# Sequence determinants of a nanobody interface with an NTF2 family protein

The target was a nuclear transport factor 2 (NTF2) family protein from an unclassified *Bradyrhizobium*, and the binder was a nanobody.

Target sequence: MNDVTPDVRAFLVLWAQAFNAHDIEKLAALYAPSAVLYGTTSPELHSGAEEIRTYFRNTDSVSFETWRSVRLGDGLVLVVGNYVFSQSSKDDVGTIPARFTLVLCHKDSSCQILHHHSSRRP

Starting nanobody, numbered sequentially along the chain: QVQLVESGGGLVQAGASLRLSCAASGSFPNGIVALGGWYRQAPGKQRELVAAITASGSTTNYADSVKGRFTISRDRAKNMVYLQMNSLKPEDTAVYYCNFFWASGGKPKDSWGQGTQVTVSS

Structures and binding changes alike were estimated by a structure prediction model from its view of each variant's interface; none was measured.

## 1. A103I

Versus the parent sequence, the A103I variant was predicted to bind far more weakly. A103 lies in CDR3, where its small side chain packed against the target's helical residues A10 and L14. Isoleucine is also hydrophobic but considerably larger, and the model could not place the variant reliably, so its contacts cannot be described. The likeliest reading is that this site had little room for added bulk. The parent sequence was retained.

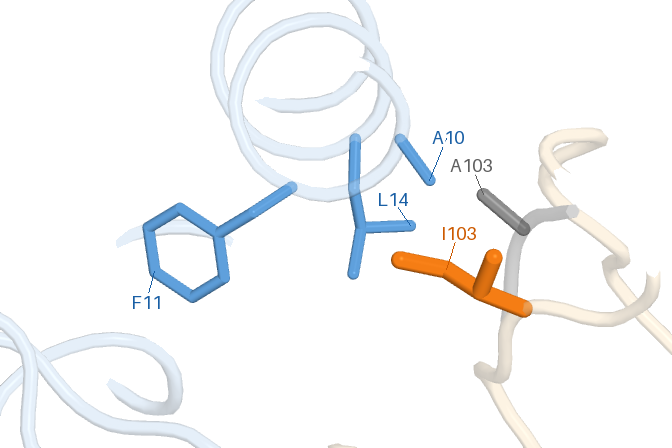
Close-up of A103I, with the old side chain in gray, the new one in orange and the target's A10, F11 and L14 in blue. Each close-up shows one of several predicted models, with close polar atoms joined by dashes; the text counts only contacts that most of the models share.

## 2. T54L

For the T54L variant, the predicted strength of binding shrank. T54, in CDR2, had packed against the target's A29, a small helical residue. Leucine replaced a polar hydroxyl-bearing side chain with a larger, purely hydrophobic one. No dependable arrangement emerged for the variant, which leaves the cause open, but lost polarity or excess size may have contributed. Greater hydrophobicity beside an alanine was evidently not enough to improve the prediction. The mutation was not carried forward.

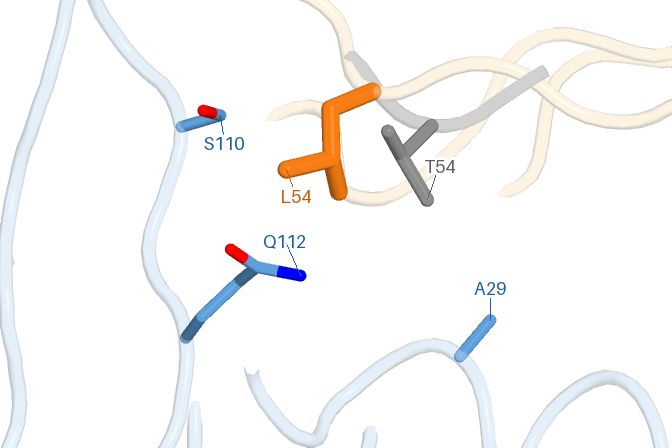
Close-up of T54L with the target's A29, S110 and Q112.

## 3. P108F

Checked in silico, P108F looked like a severe downgrade. P108 sits in CDR3 and packed against the target's V13 and Q17, one hydrophobic and one polar residue on a helix. Phenylalanine could in principle have offered a broader hydrophobic surface, yet the model gave no trustworthy placement for it. The result suggests that the compact proline suited this site better than a large aromatic ring. The next design again started from the unchanged parent sequence.

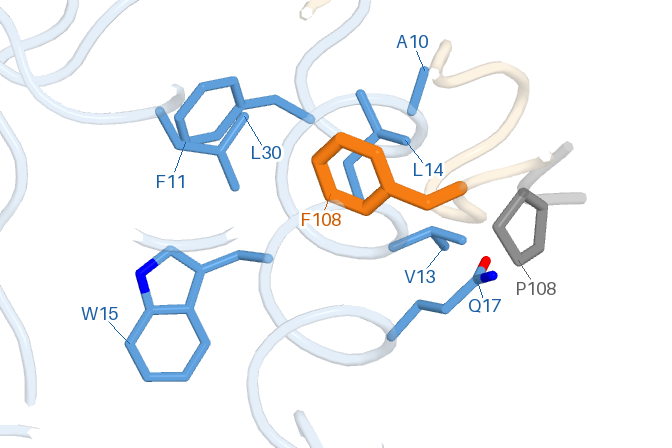
Close-up of P108F, laid onto the pose of the parent sequence, with the target's A10, F11, V13, L14, W15, Q17 and L30.

## 4. N99D

The binder bearing N99D was predicted to underperform the parent sequence. N99, in CDR3, made only marginal contact with the target's K26. Aspartate is nearly the same size as asparagine but negatively charged, so an attraction to this lysine might have been expected. The predicted loss ran against that expectation, and the variant's position was too uncertain to show why. In the parent sequence, K26 was already paired with the binder's D110, but the contacts do not establish whether that mattered. N99 was kept.

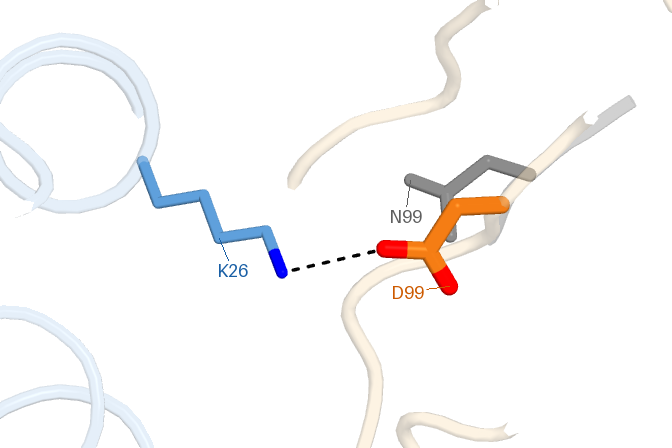
Close-up of N99D with the target's K26.

## 5. G105E

Per the model, G105E probably did not alter affinity for the target. G105 lies in CDR3 and only grazed the target's D7 and R9. The glutamate that replaced it formed no lasting contact with the target, while the binder's I32 gained packing against the target's S109. A negative charge between an acidic and a basic residue could be attracted to one and repelled by the other, which is compatible with a neutral result. With no predicted gain, the parent sequence stayed in place.

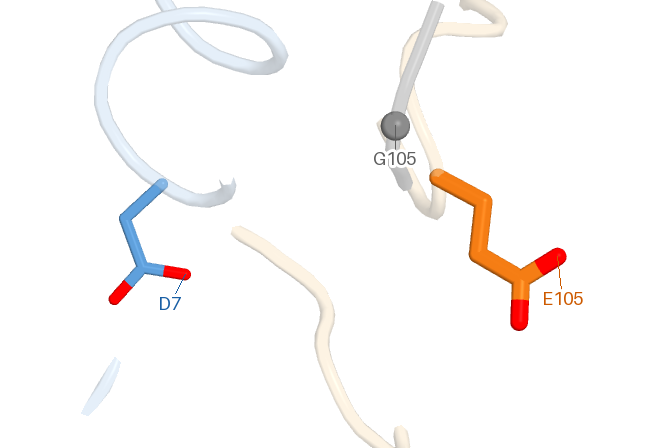
Close-up of G105E with the target's D7.

## 6. A55R

Versus the parent sequence, the A55R variant was predicted to bind more weakly. A55 is a CDR2 residue that lay at the edge of contact with the target's S110, a small polar residue on a strand. Arginine introduced a long, positively charged side chain in place of a methyl group. The variant had no well-defined placement, so no new partner for that charge could be identified. Its size is a plausible reason for the loss. A55 was restored for the next design.

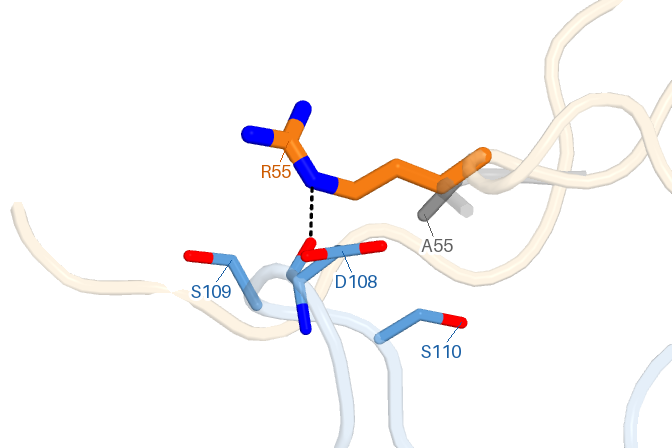
Close-up of A55R with the target's D108, S109 and S110.

## 7. G31K

For the G31K variant, the predicted strength of binding shrank. G31, in CDR1, had slight contact with the target's S109, a loop residue. Lysine added a long, flexible, positively charged side chain where there had been none. The model did not converge on a pose that would show where this side chain went. Serine carries no charge to pair with lysine, so the added group may have brought bulk without a compensating interaction. The mutation was set aside.

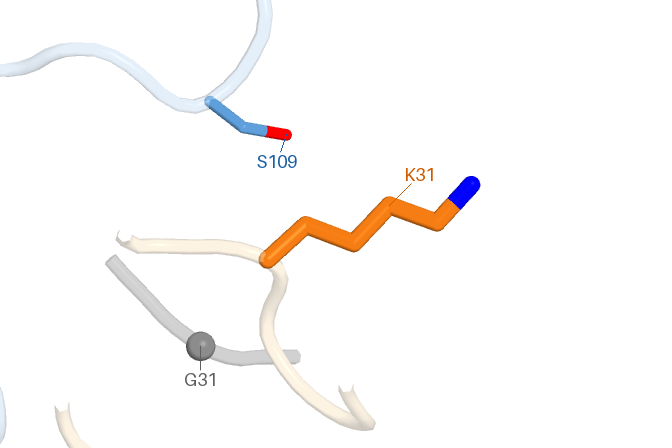
Close-up of G31K, laid onto the pose of the parent sequence, with the target's S109.

## 8. A103G

Checked in silico, A103G looked like a binder downgrade. This design returned to the CDR3 position that packed against the target's A10 and L14, this time removing the side chain rather than enlarging it. Glycine cannot supply the methyl group that alanine had placed against those hydrophobic residues, and the variant's pose was poorly determined. Together with the larger predicted loss for A103I, the result suggests that alanine was close to the right size here. A103 was retained.

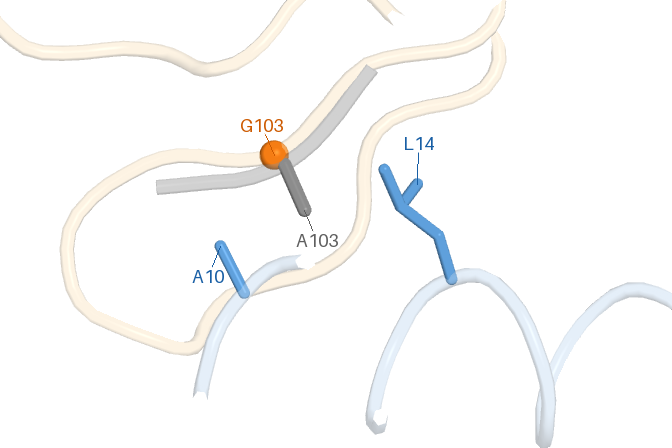
Close-up of A103G with the target's A10 and L14.

## 9. G105I

The binder bearing G105I was predicted to underperform the parent sequence. G105 had touched the target's D7 and R9 only lightly, and the earlier glutamate at this position had been neutral. Isoleucine instead presented a branched hydrophobic side chain near two charged residues, a setting that offers it little favorable chemistry. That mismatch is a reasonable explanation, although the model's uncertainty about the pose prevents confirmation. The parent sequence kept its glycine.

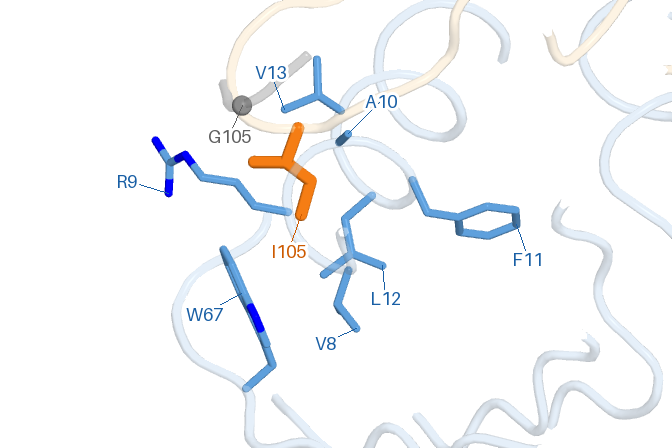
Close-up of G105I, laid onto the pose of the parent sequence, with the target's V8, R9, A10, F11, L12, V13 and W67.

## 10. D110W

Per the model, D110W probably lowered affinity for the target by a large margin. D110, in CDR3, formed a salt bridge with the target's K26, pairing a negative charge with a positive one. Tryptophan is large, aromatic and uncharged, so it could not preserve that interaction. No reliable pose showed whether it found other contacts. Loss of the charge pair is the most direct explanation, though added bulk may also have played a part. D110 remained in the parent sequence.

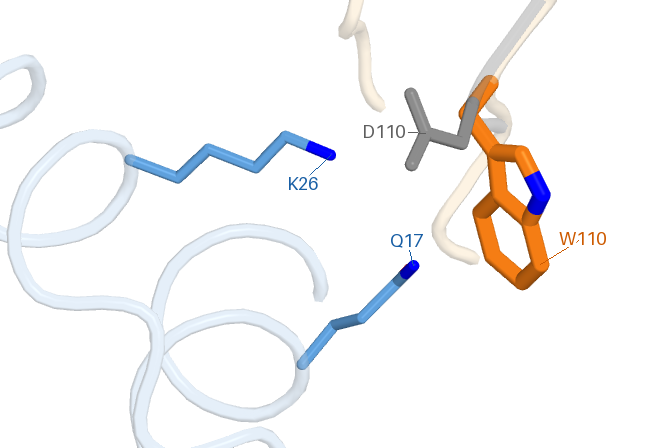
Close-up of D110W, laid onto the pose of the parent sequence, with the target's Q17 and K26.

## 11. F101A

Versus the parent sequence, the F101A variant was predicted to bind far more weakly. F101 is a CDR3 residue whose aromatic ring packed against the target's L14, Q17, A18 and K26, bridging hydrophobic and polar parts of the helical surface. Alanine retained only a methyl group, too small to cover the same area. The variant could not be positioned with confidence, but loss of that broad packing surface probably accounts for much of the predicted damage. F101 was kept.

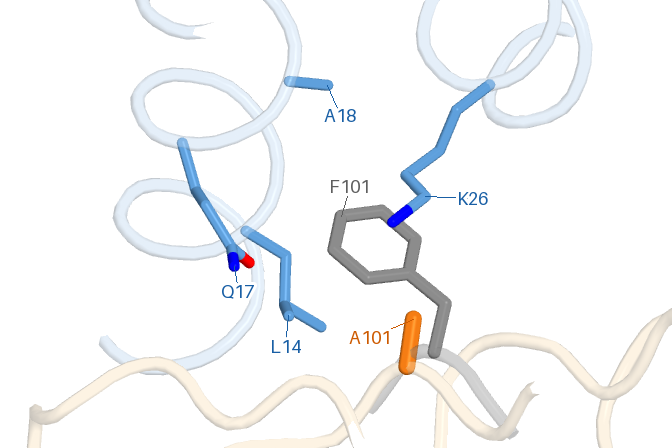
Close-up of F101A with the target's L14, Q17, A18 and K26.

## 12. P29S

For the P29S variant, the predicted strength of binding grew. P29 lies in CDR1 but had no lasting contact with the target, and neither did the serine that replaced it. The benefit therefore cannot be assigned to a new interaction at this position. Serine lacks proline's ring constraint, so an indirect effect on the loop is possible, but the contacts do not demonstrate one. P29S was carried forward, and the sequence containing S29 became the parent for the next design.

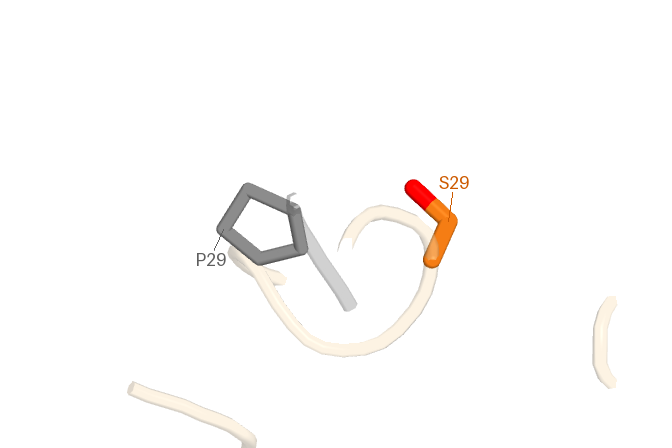
Close-up of P29S, with the old binder laid onto the new pose and no target residue near enough to be drawn.

## 13. I32F

Checked in silico, I32F looked like a binder upgrade. In the parent sequence, I32 in CDR1 packed against the target's D7 and C111. F32 kept both contacts and added A10, F11 and L14, consistent with a larger aromatic side chain covering more of this largely hydrophobic patch.

Other contacts shifted too. The binder's L35 exchanged packing on K26 for packing on L30, while Y39 gained a hydrogen bond to D23 and packing on K26. T54 lost its packing on A29, and N61 lost its hydrogen bond to E25. The predicted gain thus outweighed some local losses. F32 joined S29 in the parent sequence.

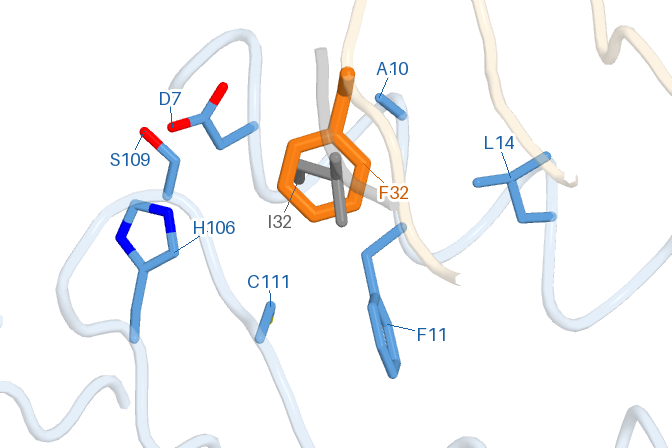
Close-up of I32F with the target's D7, A10, F11, L14, H106, S109 and C111.

## 14. F32N

The binder bearing F32N was predicted to underperform the parent sequence severely. F32 had packed against the target's D7, A10, F11, L14 and C111. Asparagine is smaller and polar, making it a poor substitute for an aromatic ring over such a surface. Its pose was not resolved well enough to list replacement contacts. Taken with the improvement from isoleucine to phenylalanine, the result supports a preference for a large hydrophobic side chain at this position. F32 was retained.

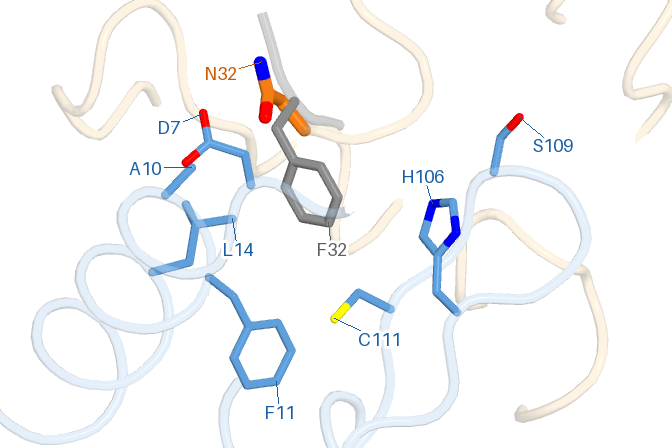
Close-up of F32N with the target's D7, A10, F11, L14, H106, S109 and C111.

## 15. P108T

Per the model, P108T probably lowered affinity for the target substantially. P108 had packed against the target's V13 and Q17. Threonine is closer to proline in size than phenylalanine is, but it is polar and lacks the ring that restrains the backbone. The model again failed to define a dependable pose. Since both substitutions at this position were strongly unfavorable, proline's combination of compactness, hydrophobicity and rigidity may be what mattered. The parent sequence was unchanged.

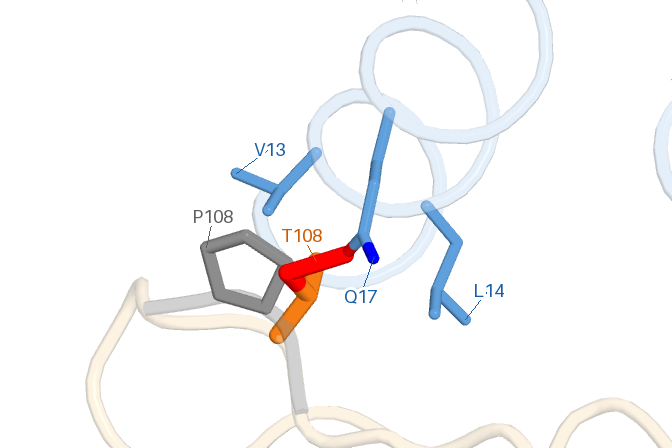
Close-up of P108T with the target's V13, L14 and Q17.

## 16. F101L

Versus the parent sequence, the F101L variant was predicted to bind far more weakly. Here the modelled contacts were clear enough to compare. F101 had packed against the target's L14, Q17, A18 and K26, whereas L101 kept only L14 and K26. Elsewhere, the binder's L35 moved from L30 to K26, and S56 lost both its backbone and side-chain hydrogen bonds to S110. Leucine is hydrophobic but not aromatic, and it apparently could not replace the reach of the phenylalanine ring. F101 was kept.

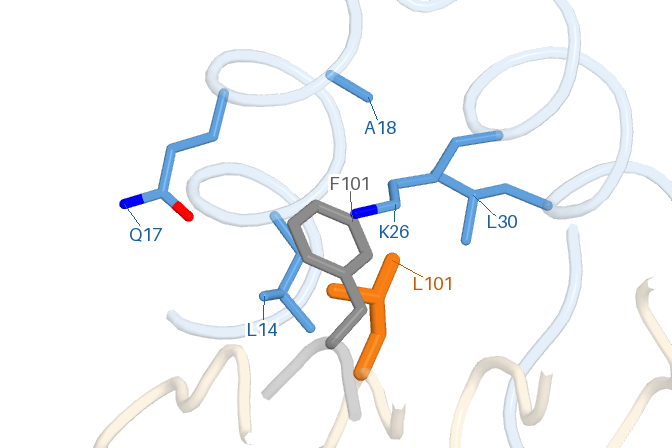
Close-up of F101L with the target's L14, Q17, A18, K26 and L30.

## 17. T59S

For the T59S variant, the predicted strength of binding grew. T59, in CDR2, had packed against the target's P33 and Q112 and formed a hydrogen bond to Q112. S59 preserved the hydrogen bond but not the packing. Serine lacks threonine's extra methyl group, so that group was apparently dispensable; the listed contacts do not explain why removing it should help. T59S was carried forward.

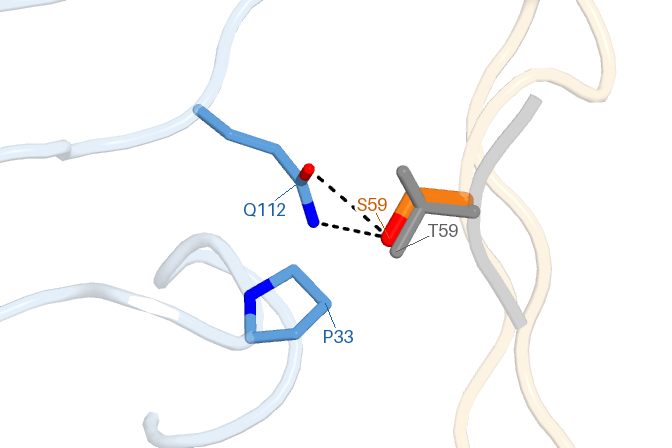
Close-up of T59S with the target's P33 and Q112.

## The final design

The overall best design combined P29S, I32F and T59S, and was predicted to bind far better than the starting nanobody. Its interface was modelled with confidence.

Final nanobody sequence: QVQLVESGGGLVQAGASLRLSCAASGSFSNGFVALGGWYRQAPGKQRELVAAITASGSSTNYADSVKGRFTISRDRAKNMVYLQMNSLKPEDTAVYYCNFFWASGGKPKDSWGQGTQVTVSS

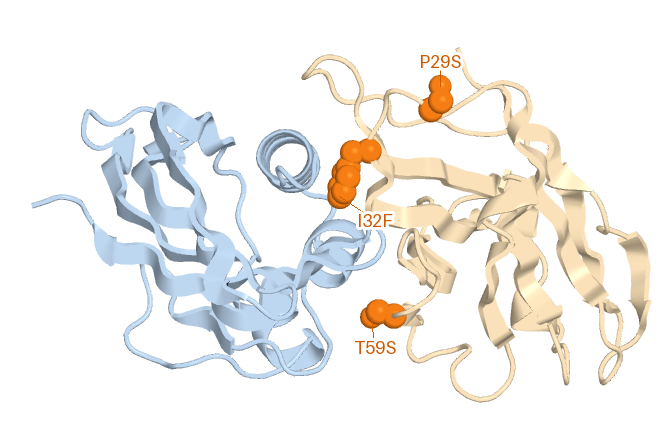
The whole final complex, with the target in pale blue, the binder in pale orange and the side chains that differ from the start shown as orange spheres.

## What this target wants from a binder

The predictions favor a hydrophobic core built from CDR1 and CDR3 against the target's helical surface. Position 32 called for a large aromatic side chain: phenylalanine improved on isoleucine, and asparagine was strongly unfavorable. Position 101 also favored phenylalanine, since neither alanine nor leucine was an adequate substitute. Around these rings, fit appeared to matter as much as hydrophobicity. Position 103 favored alanine over both glycine and isoleucine, and position 108 favored proline over both phenylalanine and threonine.

Polar contacts framed this core. An acidic residue at position 110 is advisable to pair with the target's K26, although only tryptophan was tested in its place. A second acid near that lysine, at position 99, was not favored; asparagine there formed a hydrogen bond to K26 in the final model. In CDR2, serine at position 59 kept a hydrogen bond to Q112, while A55 and S56 made backbone hydrogen bonds to S110. S56 also bonded to S110 through its side chain.

The predictions advise against large or charged additions at the tested edge positions: lysine at 31 and arginine at 55 were both unfavorable. At position 105, glutamate was tolerated but isoleucine was not. Leucine at position 54 was likewise disfavored. Serine at position 29 was favored without touching the target, a reminder that contacts alone do not account for every predicted gain. Finally, the binder's D64 lay close to the target's E50, placing like charges together; no mutation tested that site, so whether changing it would help remains open.